Mutating a minibinder against the endonuclease RuvC

The target is crossover junction endodeoxyribonuclease RuvC from Candidatus Acetothermia bacterium.

Target sequence: MRVLGVDPGLAACGYGVVEESGEGLRPLACGTVRTSSQAPLPSRLGKIYRELHRVVEEYEPDAVAVEEVYLARNAPSAMLTAQVVGVIKLLAEGRALKSYAPREIKKWITGSGSAPKDQMLRMMEHLLSTQDLASDHAADALAVAVCALFDEGR

Starting binder sequence: PTVFEQFSDLLQEAIDALENGASAKDIKKGLRKILKALDANKELSPKEKRVHYIYIRAIRRGADQ

Folding the sequences together gives this model.
Amino acid sequence: MRVLGVDPGLAACGYGVVEESGEGLRPLACGTVRTSSQAPLPSRLGKIYRELHRVVEEYEPDAVAVEEVYLARNAPSAMLTAQVVGVIKLLAEGRALKSYAPREIKKWITGSGSAPKDQMLRMMEHLLSTQDLASDHAADALAVAVCALFDEGR
Amino acid sequence: PTVFEQFSDLLQEAIDALENGASAKDIKKGLRKILKALDANKELSPKEKRVHYIYIRAIRRGADQ
């Protein structure tokens, strides 16, 4: 079971691919797609699409998982992030698509939806047998992927 | 705290011990106790137990390194 997790954002979009086998969880790839605020919106969305499409082609995930965008405020940034989510949904065509609230992700990983971010990252390091996860968009995307793997009832 | 959170807290304690230099033998002994309690638990769903089994395996692997 392999999941592409995504932390959506127009300026910085995090991605992480995690595979579950009988041996446990392994990170296969992670990174952050960055776009310039000086570039036209179509160019920014296109860059995100192309870079994530390359990840999808290379790793062939069974599912795409995305952090939910909370839109209670009609702030321009929230509306732009929702457009990025639209691109991600396009990439998920033919695959399972899952969405998770930030509290759900923390709850699956730490047992508490209100856990500090550093606690979640520390637990992620042990789960993925990795070190020095930074508090960044790639680590957040890895957490989304892990949450989706935990939510799968295999 | 929920039963799910209680087991997560136990696994957190095992991680703390590992990071503080507890021996692989002591870590594995603690994990076997958690595993016995998890297997005997009747409140958690199979999905919830699977999460904690994945954690137990990951911590055990880290202790062997």
């Amino acid at each position: 079971m392999r999941v592409l997790g995504v932390d959506p954002g127009l300026a910085a979009c995090g991605y992480g691919v995690v595979e579950e086998s009988g041996e446990g969880l392994r990170p296969l790839a992670c990174g952050t797609v960055r776009t310039s605020s000086q570039a036209p919106l179509p160019s920014r969305l296109g860059k995100i699409y192309r870079e994530l499409h390359r990840v999808v082609e290379e790793y062939e995930p069974d599912a795409v998982a995305v952090e939910e965008v909370y839109l209670a405020r009609n702030a321009p940034s929230a509306m732009l992030t929702a457009q990025v989510v639209g691109v991600i949904k396009l990439l998920a065509e033919g695959r399972a698509l899952k969405s998770y609230a930030p509290r759900e992700i923390k709850k699956w990983i730490t047992g508490s939806g209100s856990a500090p971010k550093d606690q979640m990252l520390r637990m992620m390091e042990h789960l993925l047998s990795t070190q020095d996860l930074a508090s960044d968009h790639a680590a957040d995307a890895l957490a989304v992927a892990v949450c989706a793997l935990f939510d799968e009832g295999r | 705290p929920t039963v799910f959170e209680q087991f997560s807290d136990l696994l957190q304690e095992a991680i703390d011990a590992l990071e503080n230099g507890a021996s692989a033998k002591d870590i594995k002994k603690g994990l076997r106790k958690i595993l016995k309690a998890l297997d005997a638990n009747k409140e958690l769903s199979p999905k919830e137990k699977r999460v904690h089994y994945i954690y137990i395996r990951a911590i055990r692997r880290g202790a062997d390194q």

Every structure and every judgment about binding here comes from computation, not from experiment.

The first design makes the mutation V51L in the starting binder, our initial baseline, and the modelled interface deteriorates sharply. Val51, on the binder's third helix, rests against the target's Trp108 and Phe150, and leucine meets the same rings. The surroundings shift, however: binder Tyr55 loses target Phe150 and binder Lys47 loses its hydrogen bond to the backbone of target Asp151, while binder Phe4 and Glu48 find new contacts. The longer side chain may fit awkwardly among its present neighbours. Valine stays.

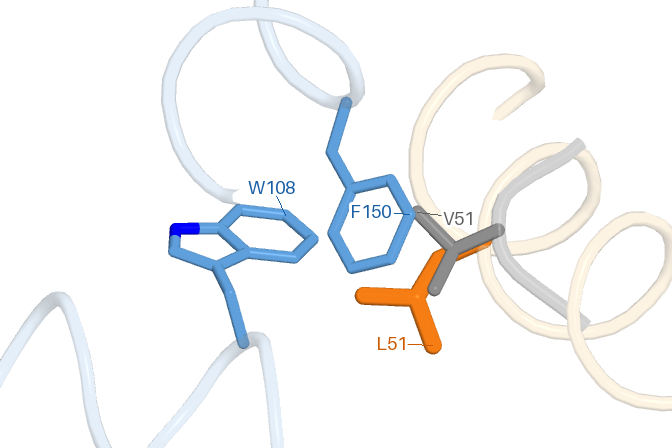
V51L beside target Trp108 and Phe150, with the old side chain in gray, the new one in orange and target residues in blue. Throughout, dashed lines are the polar contacts of just the one model drawn; the text follows the consensus of the predictions, so the two can differ.

With R61K, further along the third helix, the modelled interface is essentially unchanged. Arginine and lysine both donate a hydrogen bond to the backbone of target Glu23, so either long, positive side chain seems to serve. The baseline keeps arginine.

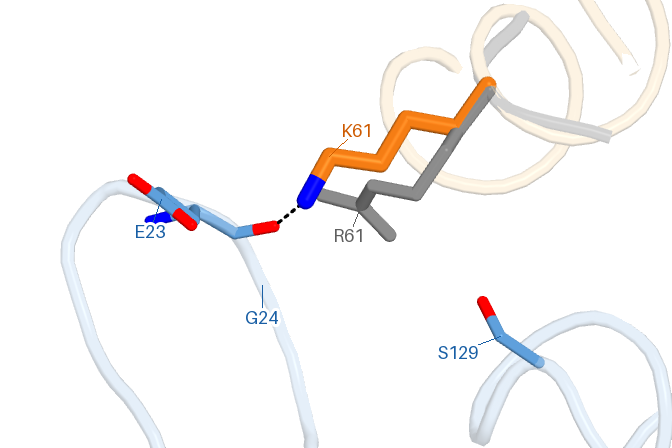
R61K with target Glu23, Gly24 and Ser129.

Next comes A58G, and the modelled interface deteriorates greatly. Ala58, on the binder's third helix, lies against target Leu127, whereas glycine only grazes target His126. Binder Glu19 also stops packing against that histidine. Glycine removes a nonpolar methyl group and tends to destabilize helices, and either effect could contribute.

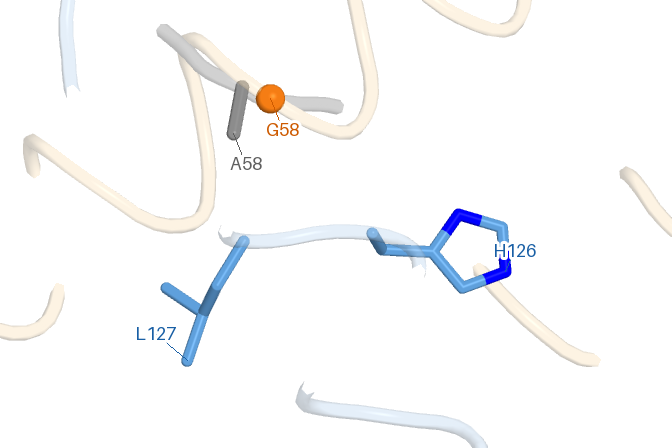
A58G with target His126 and Leu127.

A58L puts a larger residue at the same position, and the modelled interface again deteriorates badly. Leucine still touches target Leu127, but contacts rearrange far away: binder Glu5 leaves target Gly111, binder Gln12 leaves target Met123, and binder Glu48 forms a salt bridge with target Lys107. The extra bulk probably changes how the binder sits. Alanine, which fares better than both the smaller and the larger residue, remains.

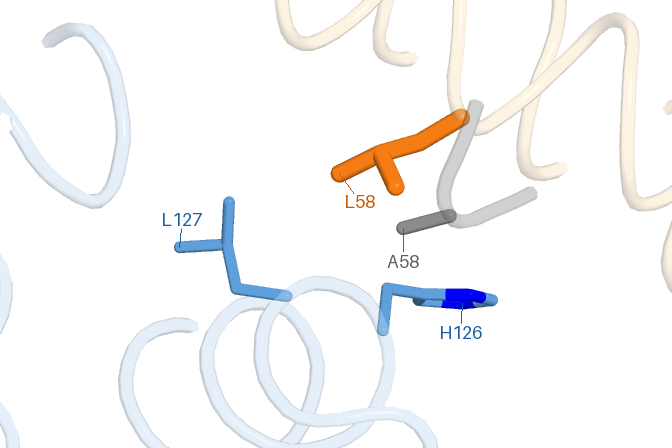
A58L with target His126 and Leu127.

The following design combines Q12F, I15S and R50K, and the modelled interface deteriorates severely. In the baseline, Gln12 and Ile15 on the binder's first helix touch target Met123 and His126, respectively. Arg50, on its third helix, forms a salt bridge with target Glu20 and hydrogen bonds to the target backbone at Leu149 and Phe150. The mutant cannot be placed reliably on the target, so its contacts are unknown. Serine offers less nonpolar surface than isoleucine, and lysine has fewer hydrogen-bonding options than arginine, but no single mutation can be blamed. None is kept.

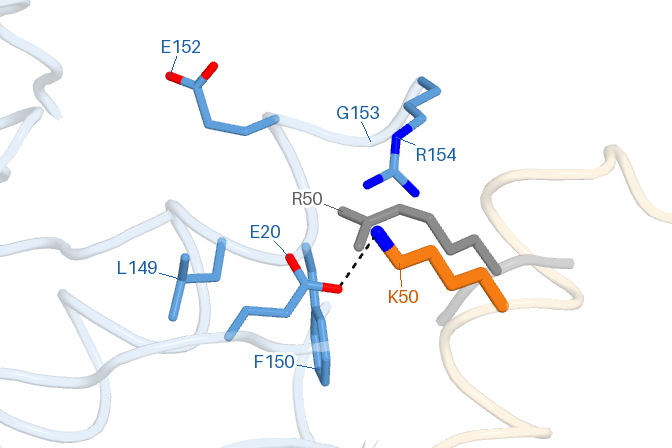
R50K with target Glu20, Leu149, Phe150, Glu152, Gly153 and Arg154.

The mutation D9N follows, and the modelled interface improves. Neither aspartate nor asparagine at this first-helix position makes a lasting contact with the target, and binder Ala58 even loses its contact with target Leu127. The contacts do not explain the gain, although removing a negative charge could act indirectly. Asn9 becomes part of the binder's baseline.

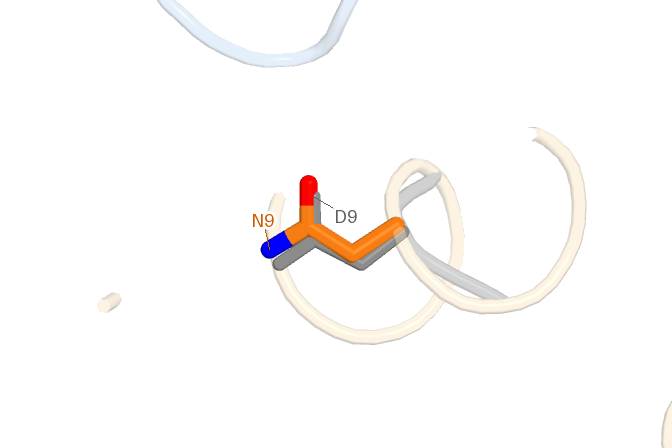
D9N, with no target residue near enough to be drawn.

When Q12Y is added, the modelled interface improves again. In the current baseline, binder Gln12 touches target Met123 and hydrogen bonds to target Gln119 and the backbone of target Thr110. Tyrosine gives up those bonds, lies across the target's Gln119, Arg122 and Met123, and hydrogen bonds to that arginine. Binder Ile15 now reaches the methionine too, while binder Glu19 stops packing against the arginine and sits near the like charge of target Glu125. Better coverage of this target helix by a largely nonpolar side chain is a plausible reason for the gain. The baseline now carries D9N and Q12Y.

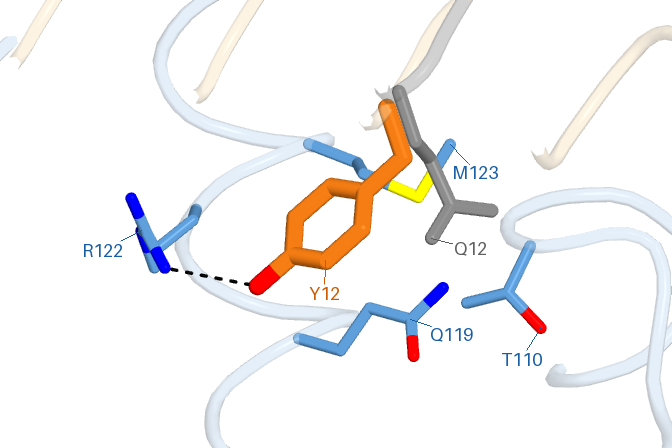
Q12Y with target Thr110, Gln119, Arg122 and Met123.

V51L is tried on this new baseline, and the modelled interface deteriorates sharply. As before, leucine keeps valine's partners, target Trp108 and Phe150, while binder Glu48 gains the tryptophan and binder Tyr55 loses the phenylalanine. Binder Glu5 also slips off target Ser112. The changes on the first helix have evidently not made leucine acceptable here, and the design is set aside.

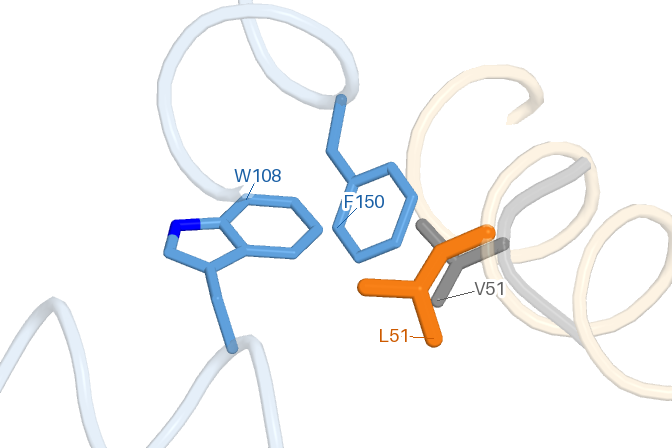
V51L with target Trp108 and Phe150.

After Y12L, the modelled interface holds about steady. Leucine retains contact with target Gln119 and Met123 but neither touches nor hydrogen bonds to target Arg122. This suggests that nonpolar packing matters more at this position than the tyrosine hydroxyl. Notice that binder Tyr55 loses target Phe150 here as well, so that loss alone is unlikely to explain the V51L results. The binder keeps Tyr12.

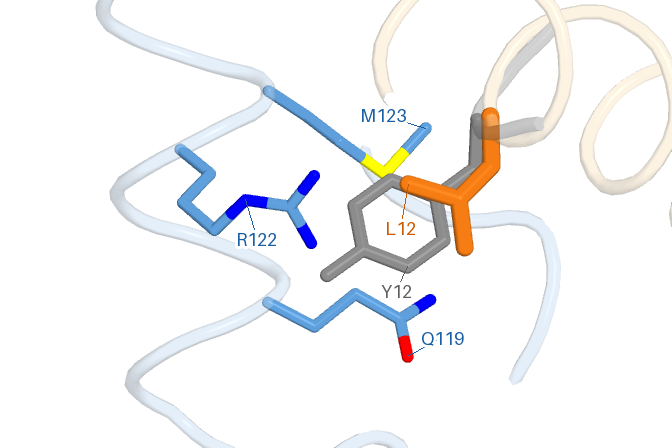
Y12L with target Gln119, Arg122 and Met123.

S8K, on the first helix, makes the modelled interface deteriorate. The small serine only brushes target Thr110, Gly111 and Met123. Lysine lies along target Ile109, Thr110 and Gly111 and donates a hydrogen bond to the backbone of target Trp108. Added contacts therefore do not guarantee a better prediction. One possible cost is that the charged side chain sheds water without finding an opposite charge. Serine is retained.

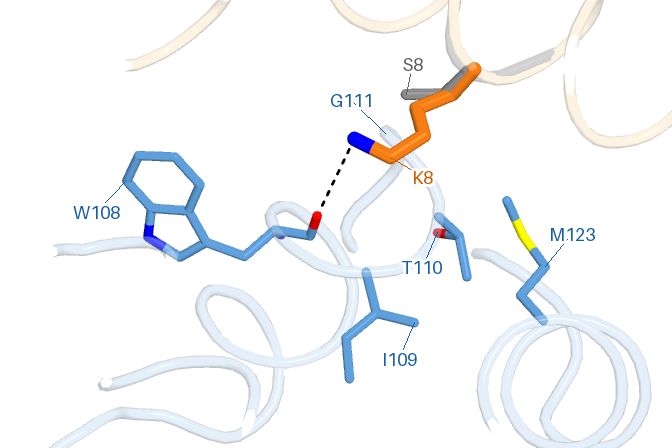
S8K with target Trp108, Ile109, Thr110, Gly111 and Met123.

R61K returns on the current baseline and leaves the modelled interface much as it was. Binder Arg61 now hydrogen bonds to target Ser129 as well as to the backbone of target Glu23. Lysine keeps only the backbone bond, which implies that the bond to serine adds little. Arginine stays in place.

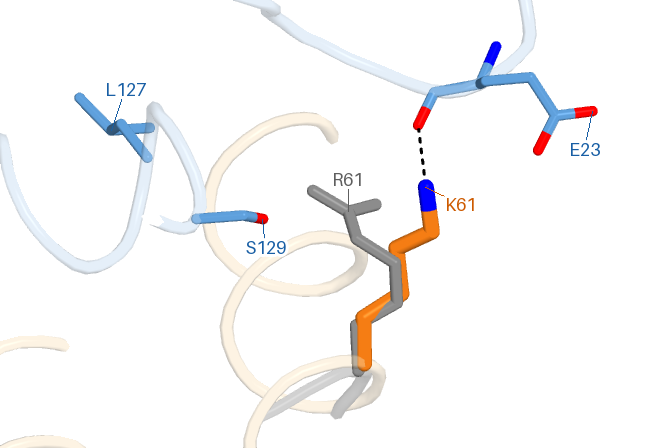
R61K with target Glu23, Leu127 and Ser129.

With I54Y, on the third helix, the modelled interface shows no clear change. Isoleucine touches target Phe150, whereas tyrosine also reaches target Leu25 and Glu20 and hydrogen bonds to the latter. Among other shifts, binder Arg50 loses its salt bridge to that same glutamate. The gains and losses may simply cancel, and the mutation is not adopted.

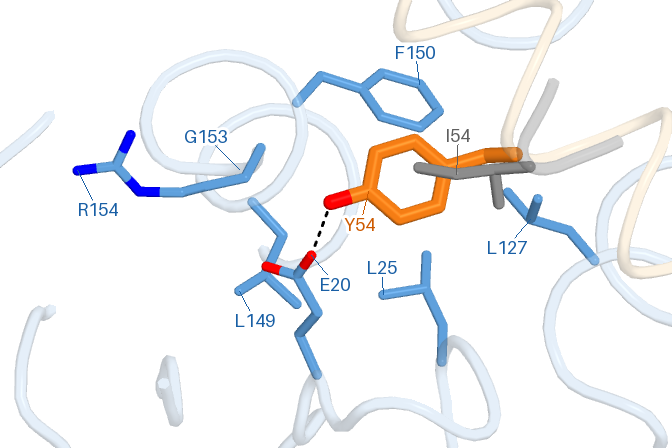
I54Y with nearby target residues, including Glu20, Leu25 and Phe150.

The next design carries K47R, and the modelled interface stays about level. Lys47, on the binder's third helix, touches target Trp108, Asp151 and Gly153, making a salt bridge and a backbone hydrogen bond with the aspartate, but it also lies near the positive target Arg154. Arginine keeps only the packing against target Asp151 and Gly153. The lysine's polar bonds may be worth little, or their loss may be offset by relief from repulsion. The baseline is unchanged.

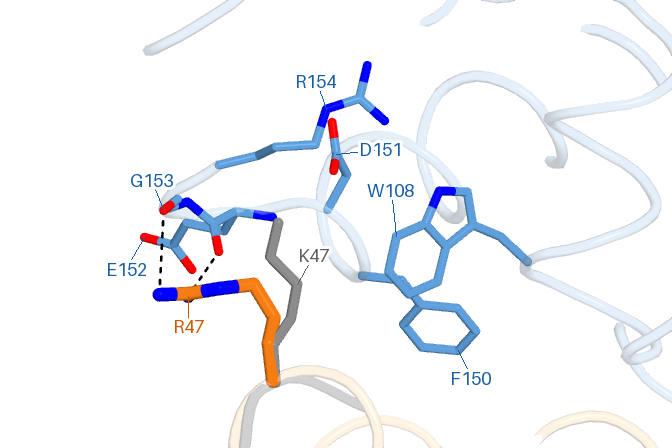
K47R with target Trp108 and the stretch from Phe150 to Arg154.

E5I, D16E and Y55V are made together, and the modelled interface deteriorates greatly. On the binder's first helix, Glu5 rests against target Gly111 and Ser112, whereas isoleucine only skims the glycine. Binder Asp16 forms a salt bridge with target Arg122 that the longer glutamate does not maintain, despite having the same charge. On the third helix, binder Tyr55 hydrogen bonds to the backbone of target Ile109 and packs against target Met123, Leu127 and Phe150. Valine cannot make that bond and hardly reaches the methionine and leucine. Losing the tyrosine looks costly, but this design cannot separate its effect from the others. All three are discarded.

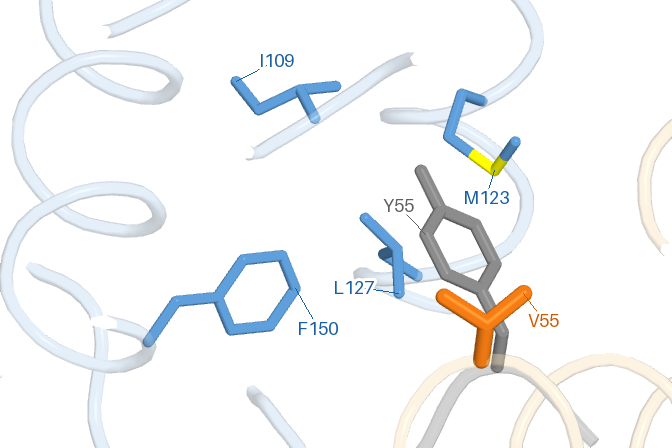
Y55V with target Ile109, Met123, Leu127 and Phe150.

K47D, V51L and I54A are made together on the third helix, and the modelled interface improves. Binder Asp47 gives up lysine's salt bridge with target Asp151, packs along target Phe150, Asp151 and Glu152, and hydrogen bonds to the target backbone at Glu152 and Gly153. A short carboxylate is well suited to accepting bonds from backbone NH groups, which may outweigh the nearby negative charges. Binder Leu51 still meets target Trp108 and Phe150, and binder Ala54 keeps contact with that phenylalanine, against which binder Arg50 now also packs.

V51L alone is strongly unfavorable in both earlier predictions, so its effect appears to depend on its neighbours. Binder positions 47, 51 and 54 lie on successive turns of one helix face, and smaller residues on either side may make room for leucine. This is an inference, and no one mutation can take the credit. All three enter the baseline.

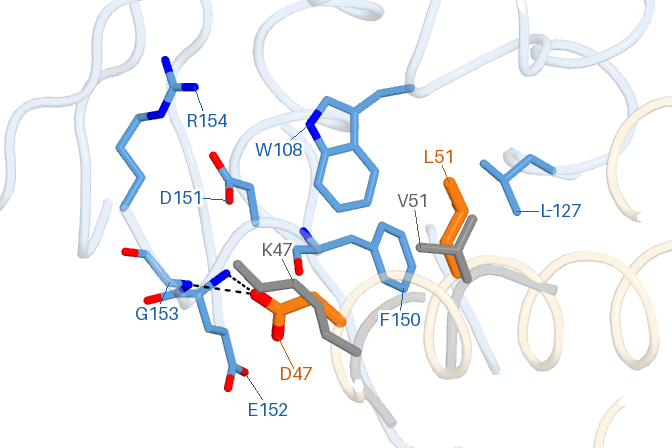
K47D and V51L with target Trp108, Leu127 and the stretch from Phe150 to Arg154.

G30S, on the binder's second helix, makes no real difference to the modelled interface. Neither glycine nor serine has a persistent contact with the target, which is consistent with a position outside the binding face. Glycine is kept.

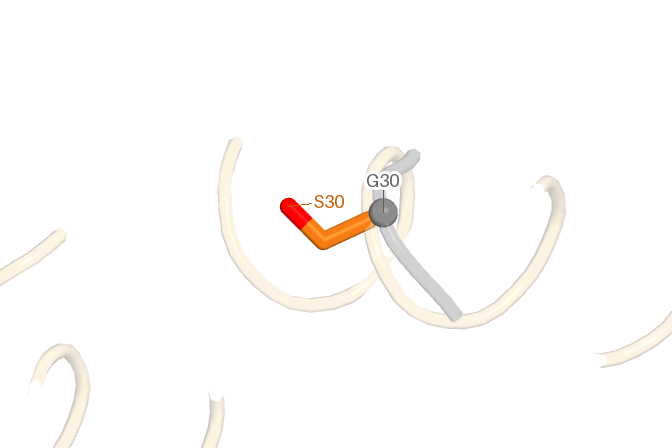
G30S, with no target residue close enough to be shown.

The best design overall carries D9N, Q12Y, K47D, V51L and I54A. Its modelled interface is greatly improved over the starting one and is predicted with confidence.

Final binder sequence: PTVFEQFSNLLYEAIDALENGASAKDIKKGLRKILKALDANKELSPDEKRLHYAYIRAIRRGADQ

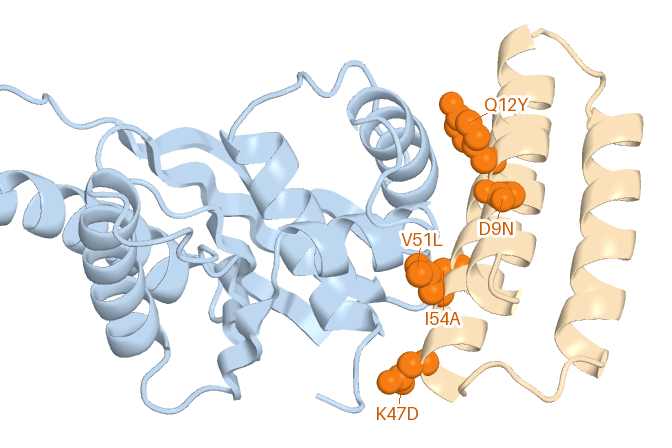
The whole final complex, with the target in pale blue, the binder in pale orange and the side chains that differ from the start as orange spheres.

The predictions favor a binder that uses its first and third helices to cover the target's Trp108, Met123, Leu127 and Phe150, with polar contacts around them. On the first helix, binder Phe4 meets target Trp108 and Gly111, and binder Ile15 meets target Met123 and His126. Binder position 12 does well with a large side chain that packs against target Gln119 and Met123, with tyrosine and leucine about equal. Binder Asp16 and Glu19 supply negative partners for target Arg122. At binder position 9, asparagine is preferred to aspartate for reasons the contacts do not reveal.

On the third helix, the favored design keeps binder Tyr55 for nonpolar packing and its bond to the backbone of target Ile109, and binder Arg50 for salt bridges with target Glu20 and Glu152. Binder position 58 prefers alanine, while position 61 accepts arginine or lysine. Position 51 offers a nonpolar side chain to the target's aromatic rings, and the best prediction has leucine there together with binder Asp47 and Ala54. The predictions argue against V51L on its own, glycine or leucine at binder position 58, and lysine at position 8. They also disfavor the combinations of Q12F, I15S and R50K and of E5I, D16E and Y55V, although the individual effects within those sets remain unknown.